The site on copper resistance protein B poses a problem of mixed chemistry. Aromatic and aliphatic side chains on its strands and loops lie among acidic and basic ones, so a binder has to cover nonpolar surface while accommodating the charges around it. The binder here is a nanobody (VHH). All structures and binding effects described are computed, and experiments would be needed to confirm them.

Target sequence: MRKVMFAALAAIAVTTSASAQAHDDQPPSSSEKPWSQADAYYGKETMADARRAVQAGGGAQNSFYVLFNQLEAQFSDESESLYWNGQASWGDDINKLWIKSEGRTSLNGDGTEDAELQALYSRAISPYWNLQAGVRHDFEPHGLTHGVLALQGLAPYWFEIDASAFLSEKGDLTARFEAEYEFLLTQRLILQPRIEANFSAQDIAERETGSGLNSIDAGLRLRYEFVRELAPYVGVEWQSEFGGSRDYTRVAGGDPDQVVVVGGIRTWF

Starting nanobody: QLQLVESGGGLVQAGGSMRLSCAASRNIELYKVGWHRQAPGKQRELVAKILEELRMYADSVKGRFTISRDNTKNTVYLQMNSLKVEDTAVYYCAARQYHFEEEYWGQGTQVTVSS

Here is the predicted structure of the unmutated complex.
């Protein structure tokens, strides 16, 4: 896993560098020139070169993107776990196939606690918003498939939002709301608040989930970008359960309110 | 692949004004576009960014710089007023979709502010 991740990071770095190098290394762009003061005189030729590059690259193109938003260890008084949150997309600027995965596995030997995979069709319905629909499958704790309808986008003041509704094969309706923001403390040091809230329209005893608001996870992560593609971080996250979900946890002997210390990496290619 | 070409740089006296342009090889309406600058011996820093009507400015340029876009020309502008010697840098244009980390960069344009 670590070797594969580093190899992927090297491939991303080479791909990003190759894209930058291909842009910088292309013969018509001619190295260190700049055409600063001469741009007015040679503007037609420069624009002709840009037109040729566009024609060679095509217009709307498919792109492929993978983000591991969180590959992280979480530590609390009660447990140690690994948590992942990642996504991949394929398609043009408007229509994409979008894959999302999230899960948690115990380092205490209890195995994987949660694991899900979503496959979504995503369509840009404005510069700010993607409308997404598809399927979600939970592998842990038990297999369960859901239909998904989601809205992913950018709210005023640059807040990133992901709001999803899920209808399970057993008829249970649930929802998830995620929001995050990035404070640029320096050009490489980023403070990222993030919140996730989970809701259910009904009590789901098999999953120890109450109706209404079930949980809120609110965290603050300090991230340093060594390069754009690789950023370790540390942080803290407050995790609380509410309503019936809180009661299920207390009856089972757990603490419905936790503060976890986290450390991990964010990477993409 | 999206390609970006900056223009409009040059020499200007302190207190003067200048407009930079970032021309894109295709439609960038769905893209967040940012201007960055790098002064000699310093790290590259974000100056301003725009997505549709959302704009953000670095504190050092608020009130002096204005970012705007013309989607019919696939071009983003940086209007720089009340220029200071400290604004001397190579200015770069970068673009990405808001949910993607991968950015496309131009080659840069030199802005020199003389006292």
């Amino acid at each position: 896993m670590r070797k594969v991740m580093f190899a992927a990071l090297a491939a991303i770095a080479v791909t990003t560098s190759a894209s930058a190098q291909a842009h910088d290394d292309q013969p018509p762009s001619s190295s260190e020139k700049p055409w600063s003061q001469a741009d007015a005189y040679y503007g037609k030729e420069t624009m002709a070169d840009a037109r040729r590059a566009v024609q060679a690259g095509g217009g709307a193109q498919n792109s492929f993107y993978v983000l591991f938003n969180q590959l992280e260890a979480q530590f609390s008084d009660e447990s140690e776990s690994l948590y992942w949150n990642g996504q991949a997309s394929w398609g043009d600027d408007i229509n994409k196939l979008w894959i999302k995965s999230e899960g948690r596995t115990s380092l205490n030997g209890d195995g994987t606690e949660d694991a899900e995979l979503q496959a979504l069709y995503s369509r840009a319905i404005s510069p700010y918003w993607n409308l997404q629909a598809g399927v979600r499958h939970d592998f842990e704790p038990h297999g369960l498939t859901h239909g998904v309808l989601a809205l992913q986008g950018l709210a005023p003041y640059w807040f990133e939002i992901d709001a999803s509704a899920f209808l399970s094969e057993k008829g249970d309706l649930t929802a998830r709301f995620e929001a995050e923001y990035e404070f640029l403390l320096t050009q490489r040091l980023i403070l990222q608040p993030r919140i996730e809230a989970n809701f259910s329209a009904q009590d789901i005893a098999e999953r120890e989930t109450g109706s209404g608001l079930n949980s809120i996870d609110a965290g603050l992560r300090l991230r340093y970008e060594f390069v754009r593609e690789l950023a370790p971080y540390v942080g803290v996250e407050w995790q609380s359960e509410f309503g019936g979900s809180r009661d299920y946890t207390r009856v089972a002997g757990g603490d419905p309110d936790q503060v976890v210390v986290v450390g991990g990496i964010r990477t993409w290619f | 692949q999206l390609q970006l070409v900056e223009s409009g740089g040059g020499l200007v006296q302190a207190g003067g004004s200048m407009r930079l342009s970032c021309a894109a090889s295709r439609n960038i309406e769905l893209y967040k576009v940012g201007w960055h600058r790098q002064a000699p011996g310093k790290q590259r820093e974000l100056v301003a960014k725009i997505l549709e009507e959302l704009r953000m400015y670095a504190d050092s340029v608020k009130g002096r710089f204005t970012i705007s876009r013309d989607n019919t020309k696939n071009t983003v502008y940086l209007q720089m007023n009340s220029l200071k010697v400290e604004d001397t840098a190579v200015y770069y244009c970068a673009a990405r979709q808001y949910h993607f980390e991968e950015e496309y960069w131009g080659q840069g344009t030199q802005v020199t502010v003389s006292s």

Residues are numbered sequentially along each chain, without an antibody numbering scheme. In the starting model, the nanobody's first binding loop, CDR1, lies by target Asp93 and Pro127. CDR2 covers target Tyr128 and Trp158, and CDR3 stretches across the strands to target Arg228 and Trp268. Each mutant is made from the working design, the best sequence up to that point, and compared with it.

## Mutant 1: R26D+Y98R

Basically, R26D+Y98R pushes predicted binding sharply downward. In the working design, CDR1 Arg26 forms a salt bridge with target Asp93, while CDR3 Tyr98 rests against target Gly153 and Leu154 and hydrogen-bonds to the nearby backbone. The mutant cannot be placed reliably on the target. Charge repulsion at position 26 and a poorly accommodated cation at 98 are both plausible causes, but the pair does not separate them. Neither mutation is kept.

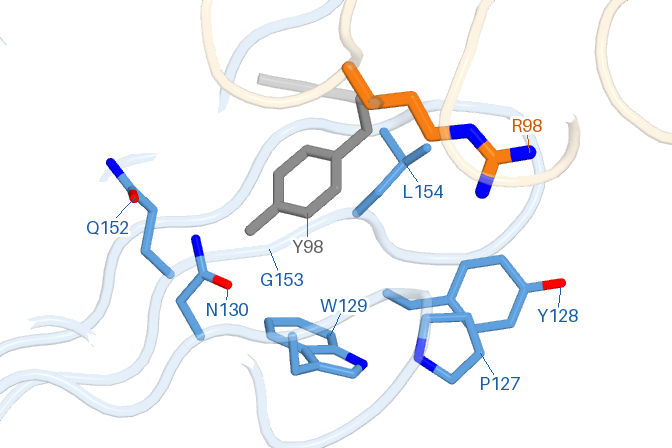
Y98R beside target Tyr128, Gln152, Gly153 and Leu154, with the old side chain in gray, the new one in orange and target residues in blue. These views use one predicted model apiece and draw its polar contacts as dashes; the text counts only contacts that most of the models share.

## Mutant 2: E52G+R55T

Following E52G+R55T in CDR2, predicted binding is enhanced. Binder Glu52 lies against target Pro127 and Tyr128, which glycine only grazes, and position 55 skims target Trp158 as either arginine or threonine. The pose adjusts, bringing binder Leu51 onto target Pro127 and taking binder Ser25 off target Val54. Removing two long, charged side chains may let the loop settle on this nonpolar patch. Both mutations enter the working design and share the credit.

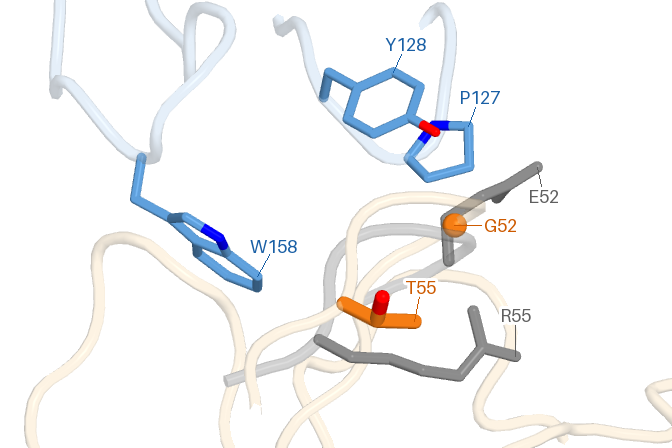
E52G+R55T with target Pro127, Tyr128 and Trp158.

## Mutant 3: Y31R

Applied to the working design, Y31R is predicted to disfavor binding strongly. CDR1 Tyr31 both hydrogen-bonds to target Asp93 and packs against it, whereas the arginine mutant yields no dependable model of the complex. A cation might seem a natural partner for aspartate, but it apparently cannot replace a rigid ring with a well-placed hydroxyl. The tyrosine stays.

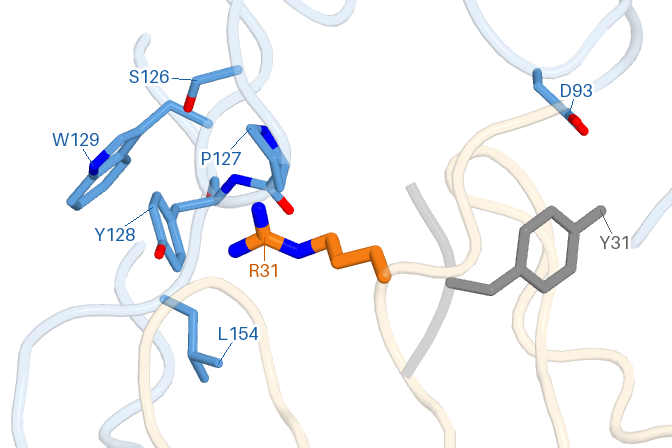
Y31R laid onto the earlier pose, near target Asp93, Pro127 and Tyr128.

## Mutant 4: E53F

E53F moves computed binding downward. This CDR2 position hydrogen-bonds to target Tyr128 through its backbone, and does so with either side chain. The phenyl ring gains no contact to offset its hydrophobicity. The pose shifts, but the contacts themselves do not explain the loss, and the binder keeps Glu53.

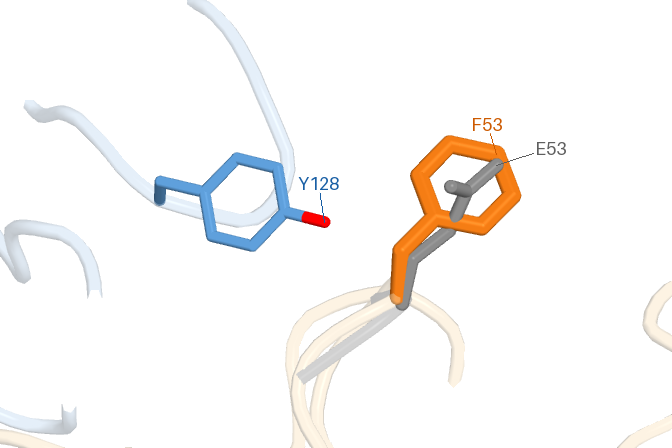
E53F and target Tyr128, with the old binder laid onto the new pose.

## Mutant 5: L30G

Following L30G, modelled binding is greatly reduced. CDR1 Leu30 fits against target Asp93, Ala124 and Pro127. With glycine the nanobody adopts a different pose, in which position 30 merely brushes target Pro127, Tyr128, Leu154 and Trp158. Lost packing and a more flexible backbone could both unseat the loop. The mutation is dropped.

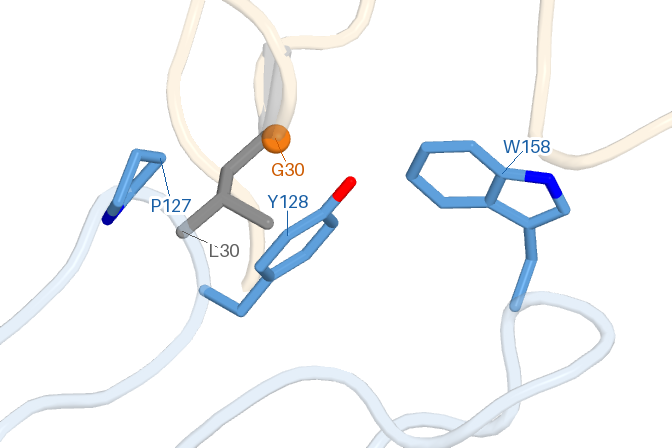
L30G near target Pro127, Tyr128 and Trp158, with the old binder laid onto the new pose.

## Mutant 6: K49A

In the working design, K49A is predicted to be about binding-neutral. CDR2 Lys49 leans on target Trp158, while alanine makes no lasting contact in the shifted pose. The lysine's contribution seems dispensable, perhaps because other binder residues also cover that ring. With no clear gain, the lysine remains.

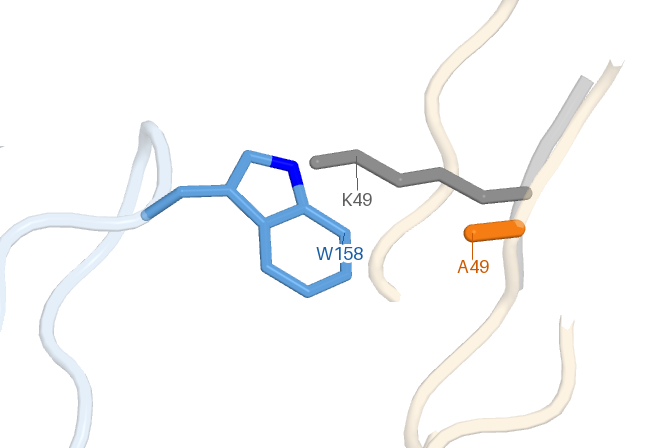
K49A beside target Trp158.

## Mutant 7: Y31D

Basically, Y31D drives expected binding steeply downward. The CDR1 ring that packs against and hydrogen-bonds to target Asp93 gives way to a short acid, and no trustworthy pose emerges. Repulsion between the carboxylates may contribute. Since arginine also fares badly here, however, loss of the tyrosine's fit is the simpler shared explanation. The working design is unchanged.

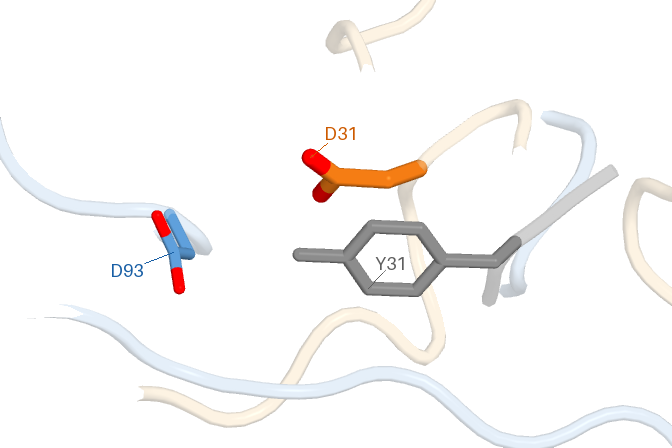
Y31D beside target Asp93.

## Mutant 8: E101W

Following E101W, predicted binding is essentially unaltered. CDR3 Glu101 forms a salt bridge with target Arg266 but also lies near target Glu182 and Glu225. Tryptophan gives up both attraction and repulsion, and lies against target Leu67, Arg266 and Trp268. Elsewhere, binder Gln43 gains a hydrogen bond to target Arg188, and binder Glu102 leaves target Trp268. These exchanges appear to cancel, and the glutamate is retained.

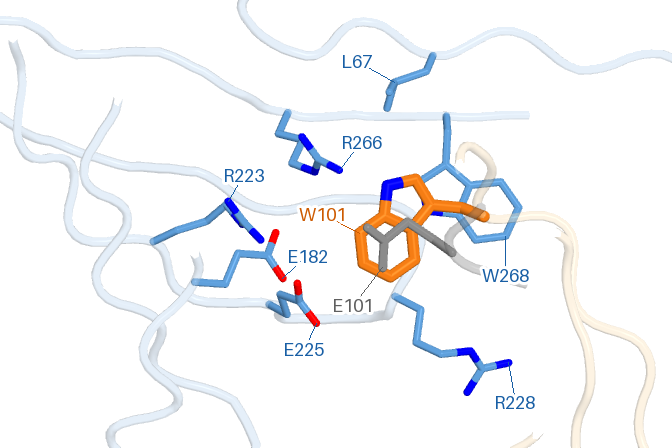
E101W among target Leu67, Glu182, Arg266 and Trp268.

## Mutant 9: E101R

Applied to the working design, E101R is roughly binding-neutral in the model. Reversing the charge swaps partners: arginine pairs with target Glu182 and now faces like charges in target Arg223 and Arg266, while still touching target Trp268. Binder Tyr98 also loses its hydrogen bond to the backbone of target Gly153. Acid, base and aromatic perform alike here, probably because this mixed patch offers each a compromise. The mutation is not carried forward.

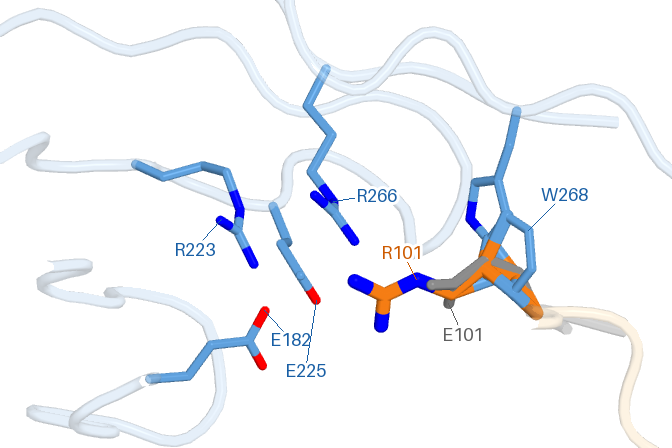
E101R among target Glu182, Arg223 and Arg266, with the old binder laid onto the new pose.

## Mutant 10: F100E+E103Y

F100E+E103Y pushes predicted binding upward. In CDR3, Phe100 contacts target Tyr65, Ser89, Lys96 and Trp98; glutamate keeps the tyrosine contact and forms a salt bridge with the lysine. Binder position 103 makes the opposite trade, replacing a salt bridge to target Arg228 with tyrosine packing.

Both arrangements make chemical sense, since lysine's compact charge suits a carboxylate and arginine's flat guanidinium can lie against a ring. Either or both could account for the gain, and the pair joins the working design.

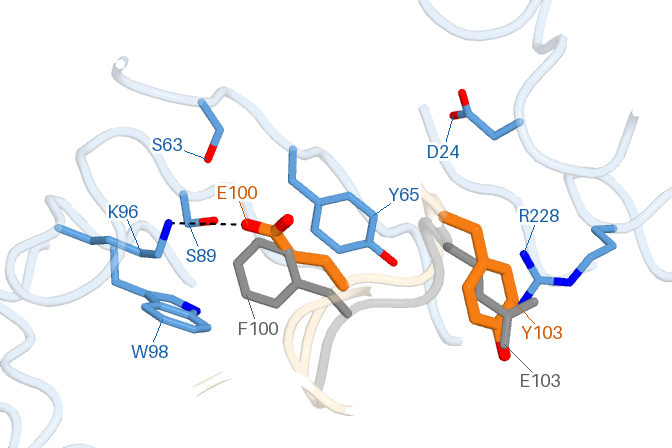
F100E+E103Y with target Tyr65, Lys96, Trp98 and Arg228.

## Mutant 11: E29Y+R96I

Following E29Y+R96I, computed binding is reduced. In CDR1, Tyr29 packs against target Pro127, which glutamate hardly reaches. In CDR3, Ile96 removes a positive charge near target Arg228 and finds no stable partner. These changes look helpful locally, but as the pose moves, binder Leu30 loses target Pro127 while gaining target Ala124, and binder Leu54 loses target Tyr128. That rearrangement may outweigh the benefits. Both mutations are set aside.

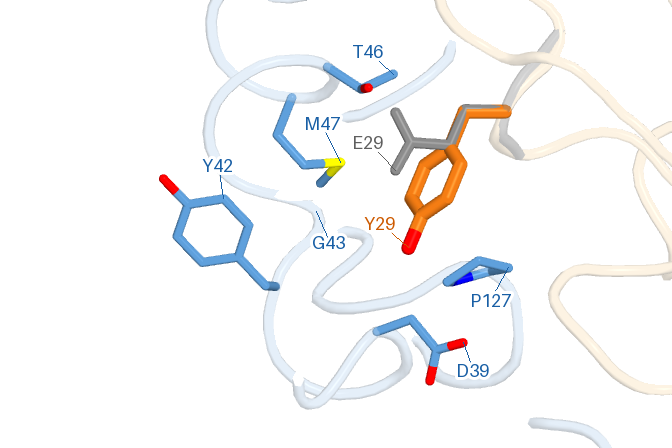
E29Y with target Tyr42, Met47 and Pro127, the old binder laid onto the new pose.

## Mutant 12: Y98H

Applied to the working design, Y98H is predicted to favor binding. CDR3 Tyr98 hydrogen-bonds to target Asn130 and the backbone of target Gln152 and Gly153. Histidine gives up those bonds, stays against target Leu154 and reaches target Glu160 in an adjusted pose. A smaller polar ring may fit more comfortably beside that acid, which suggests that hydrogen bonds alone are a poor guide here. The mutation is carried forward.

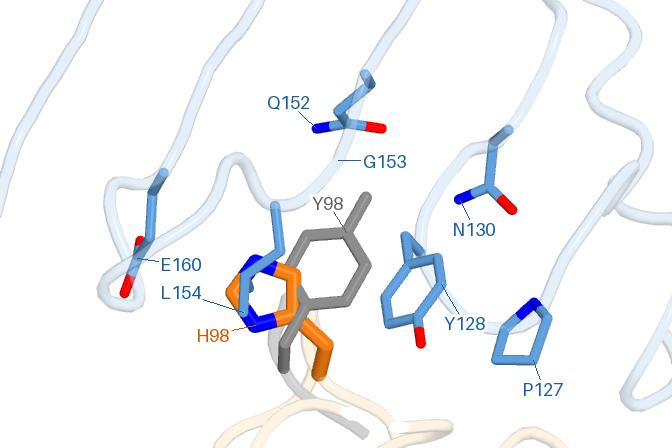
Y98H among target Asn130, Gly153, Leu154 and Glu160.

## Mutant 13: K32I

Basically, K32I sends modelled binding upward. CDR1 position 32 lies against target Trp158 before and after, but isoleucine offers a nonpolar surface with no charge to desolvate, a likely advantage. The pose also adjusts: binder His98 gains a hydrogen bond to the backbone of target Tyr128, binder Leu30 moves from target Pro127 to Ala124, and binder Arg96 moves clear of target Arg228. Binder Gln97 loses a hydrogen bond to target Asp93. The working design takes the isoleucine.

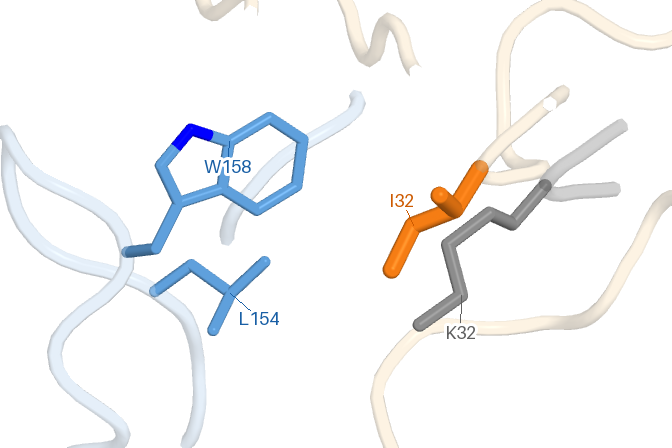
K32I beside target Leu154 and Trp158.

## Mutant 14: R26H

Following R26H, expected binding is much the same. CDR1 position 26 trades its salt bridge with target Asp93 for packing against target Ala60 and Gln61. New hydrogen bonds link binder Leu2 and Tyr104 to target Gln61 and binder Glu100 to target Ser63, while binder Gln97 loses its bonds to target Asp93 and Lys96. The salt bridge thus seems replaceable when other contacts compensate. The arginine is kept.

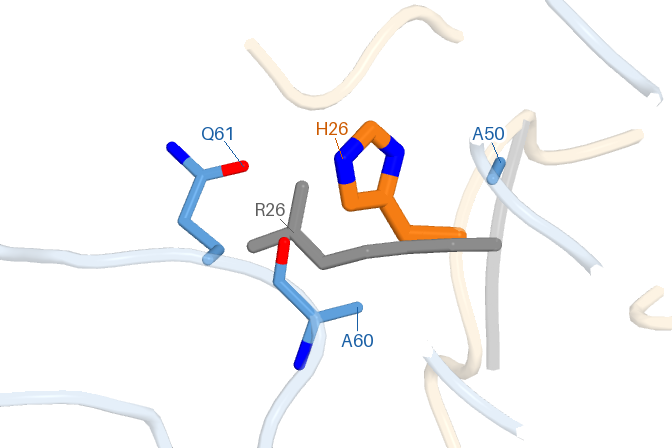
R26H near target Ala60 and Gln61, with the old binder laid onto the new pose.

## Mutant 15: L51M

In the working design, L51M is computed to disfavor binding. CDR2 Leu51 sits among target Pro127, Tyr128 and Trp158. Methionine keeps these neighbors and adds target Leu154, and binder Ser25, Leu30 and Leu54 also gain packing. The contacts therefore do not explain the decline, though ordering a more flexible side chain may carry a cost. The leucine stays.

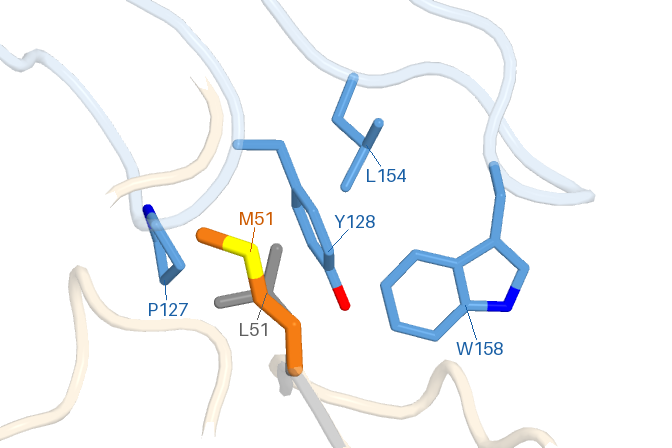
L51M among target Pro127, Tyr128, Leu154 and Trp158, with the old binder laid onto the new pose.

## Mutant 16: Y31T+L54R

Y31T+L54R pushes predicted binding downward. In CDR1, threonine loses the tyrosine's hold on target Asp93 and finds no steady substitute. In CDR2, Leu54 touches target Tyr128 and Trp158; arginine keeps the former, exchanges the latter for target Pro156 and hydrogen-bonds to the backbone of target Leu154 and Ala155. Binder Thr55 also loses its backbone bond to target Trp158. The other substitutions at binder Tyr31 make its removal the likelier cause, but the effect of L54R is not isolated. Neither is adopted.

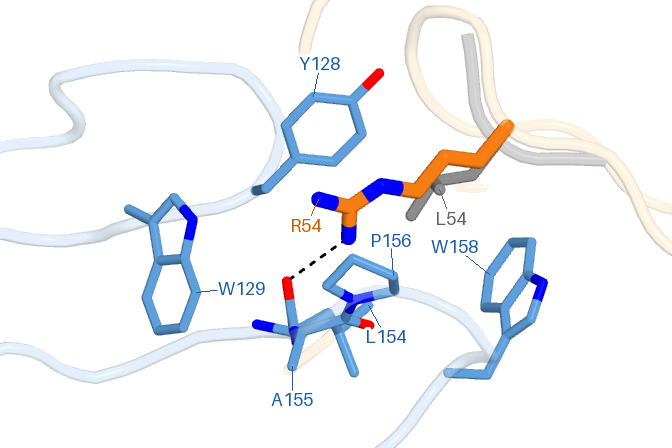
L54R near target Tyr128, Leu154, Ala155 and Pro156, with the old binder laid onto the new pose.

## Mutant 17: Y103H

Applied to the working design, Y103H is predicted to be close to binding-neutral. CDR3 Tyr103 packs against target Arg228, whereas histidine hydrogen-bonds to it, and binder Glu101 loses its packing against target Tyr65. The two ways of engaging the arginine appear comparable, and the tyrosine remains.

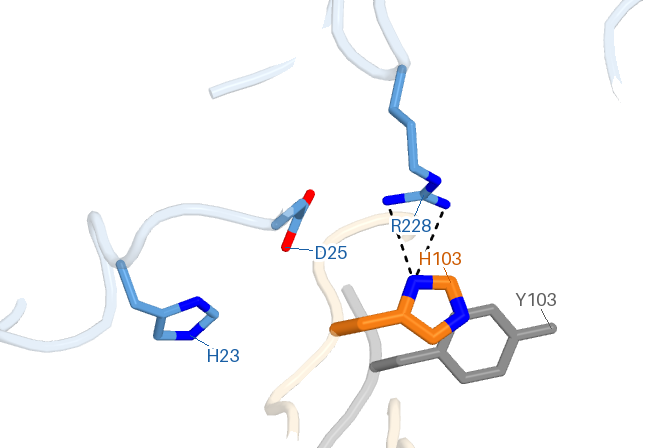
Y103H with target His23, Asp25 and Arg228.

## The resulting design

The best design overall carries K32I+E52G+R55T+Y98H+F100E+E103Y. It is predicted to bind far better than the starting nanobody, and its interface is modelled with confidence.

Final sequence: QLQLVESGGGLVQAGGSMRLSCAASRNIELYIVGWHRQAPGKQRELVAKILGELTMYADSVKGRFTISRDNTKNTVYLQMNSLKVEDTAVYYCAARQHHEEEYYWGQGTQVTVSS

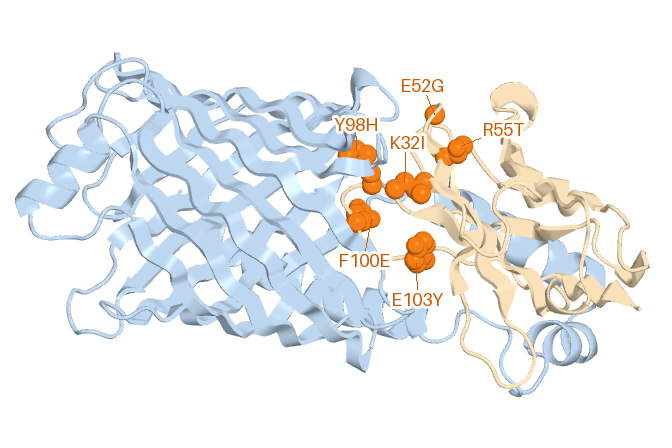
The whole final complex, with the target in pale blue, the binder in pale orange and side chains that differ from the start as orange spheres.

## What the target asks of a binder

Around target Asp93, the predictions favor leucine at binder position 30 and tyrosine at 31, the positions where single mutations cost most. Over target Pro127, Tyr128 and Trp158, they favor branched nonpolar side chains, notably binder Ile32 and Leu51, with Leu54 alongside and the small, uncharged pair Gly52 and Thr55. In CDR3, they prefer histidine at 98 against target Leu154, and the combination of an acid at 100 for target Lys96 with a ring at 103 for target Arg228.

Binder positions 49 and 101 tolerate the alternatives tried, and histidine is acceptable at 26 and 103. The predictions argue against glycine at 30, either charge at 31, methionine at 51 and phenylalanine at 53, as well as the pairs R26D+Y98R, E29Y+R96I and Y31T+L54R. Added contacts do not reliably improve predicted binding at this site, so each side chain is best judged together with its effect on the whole pose.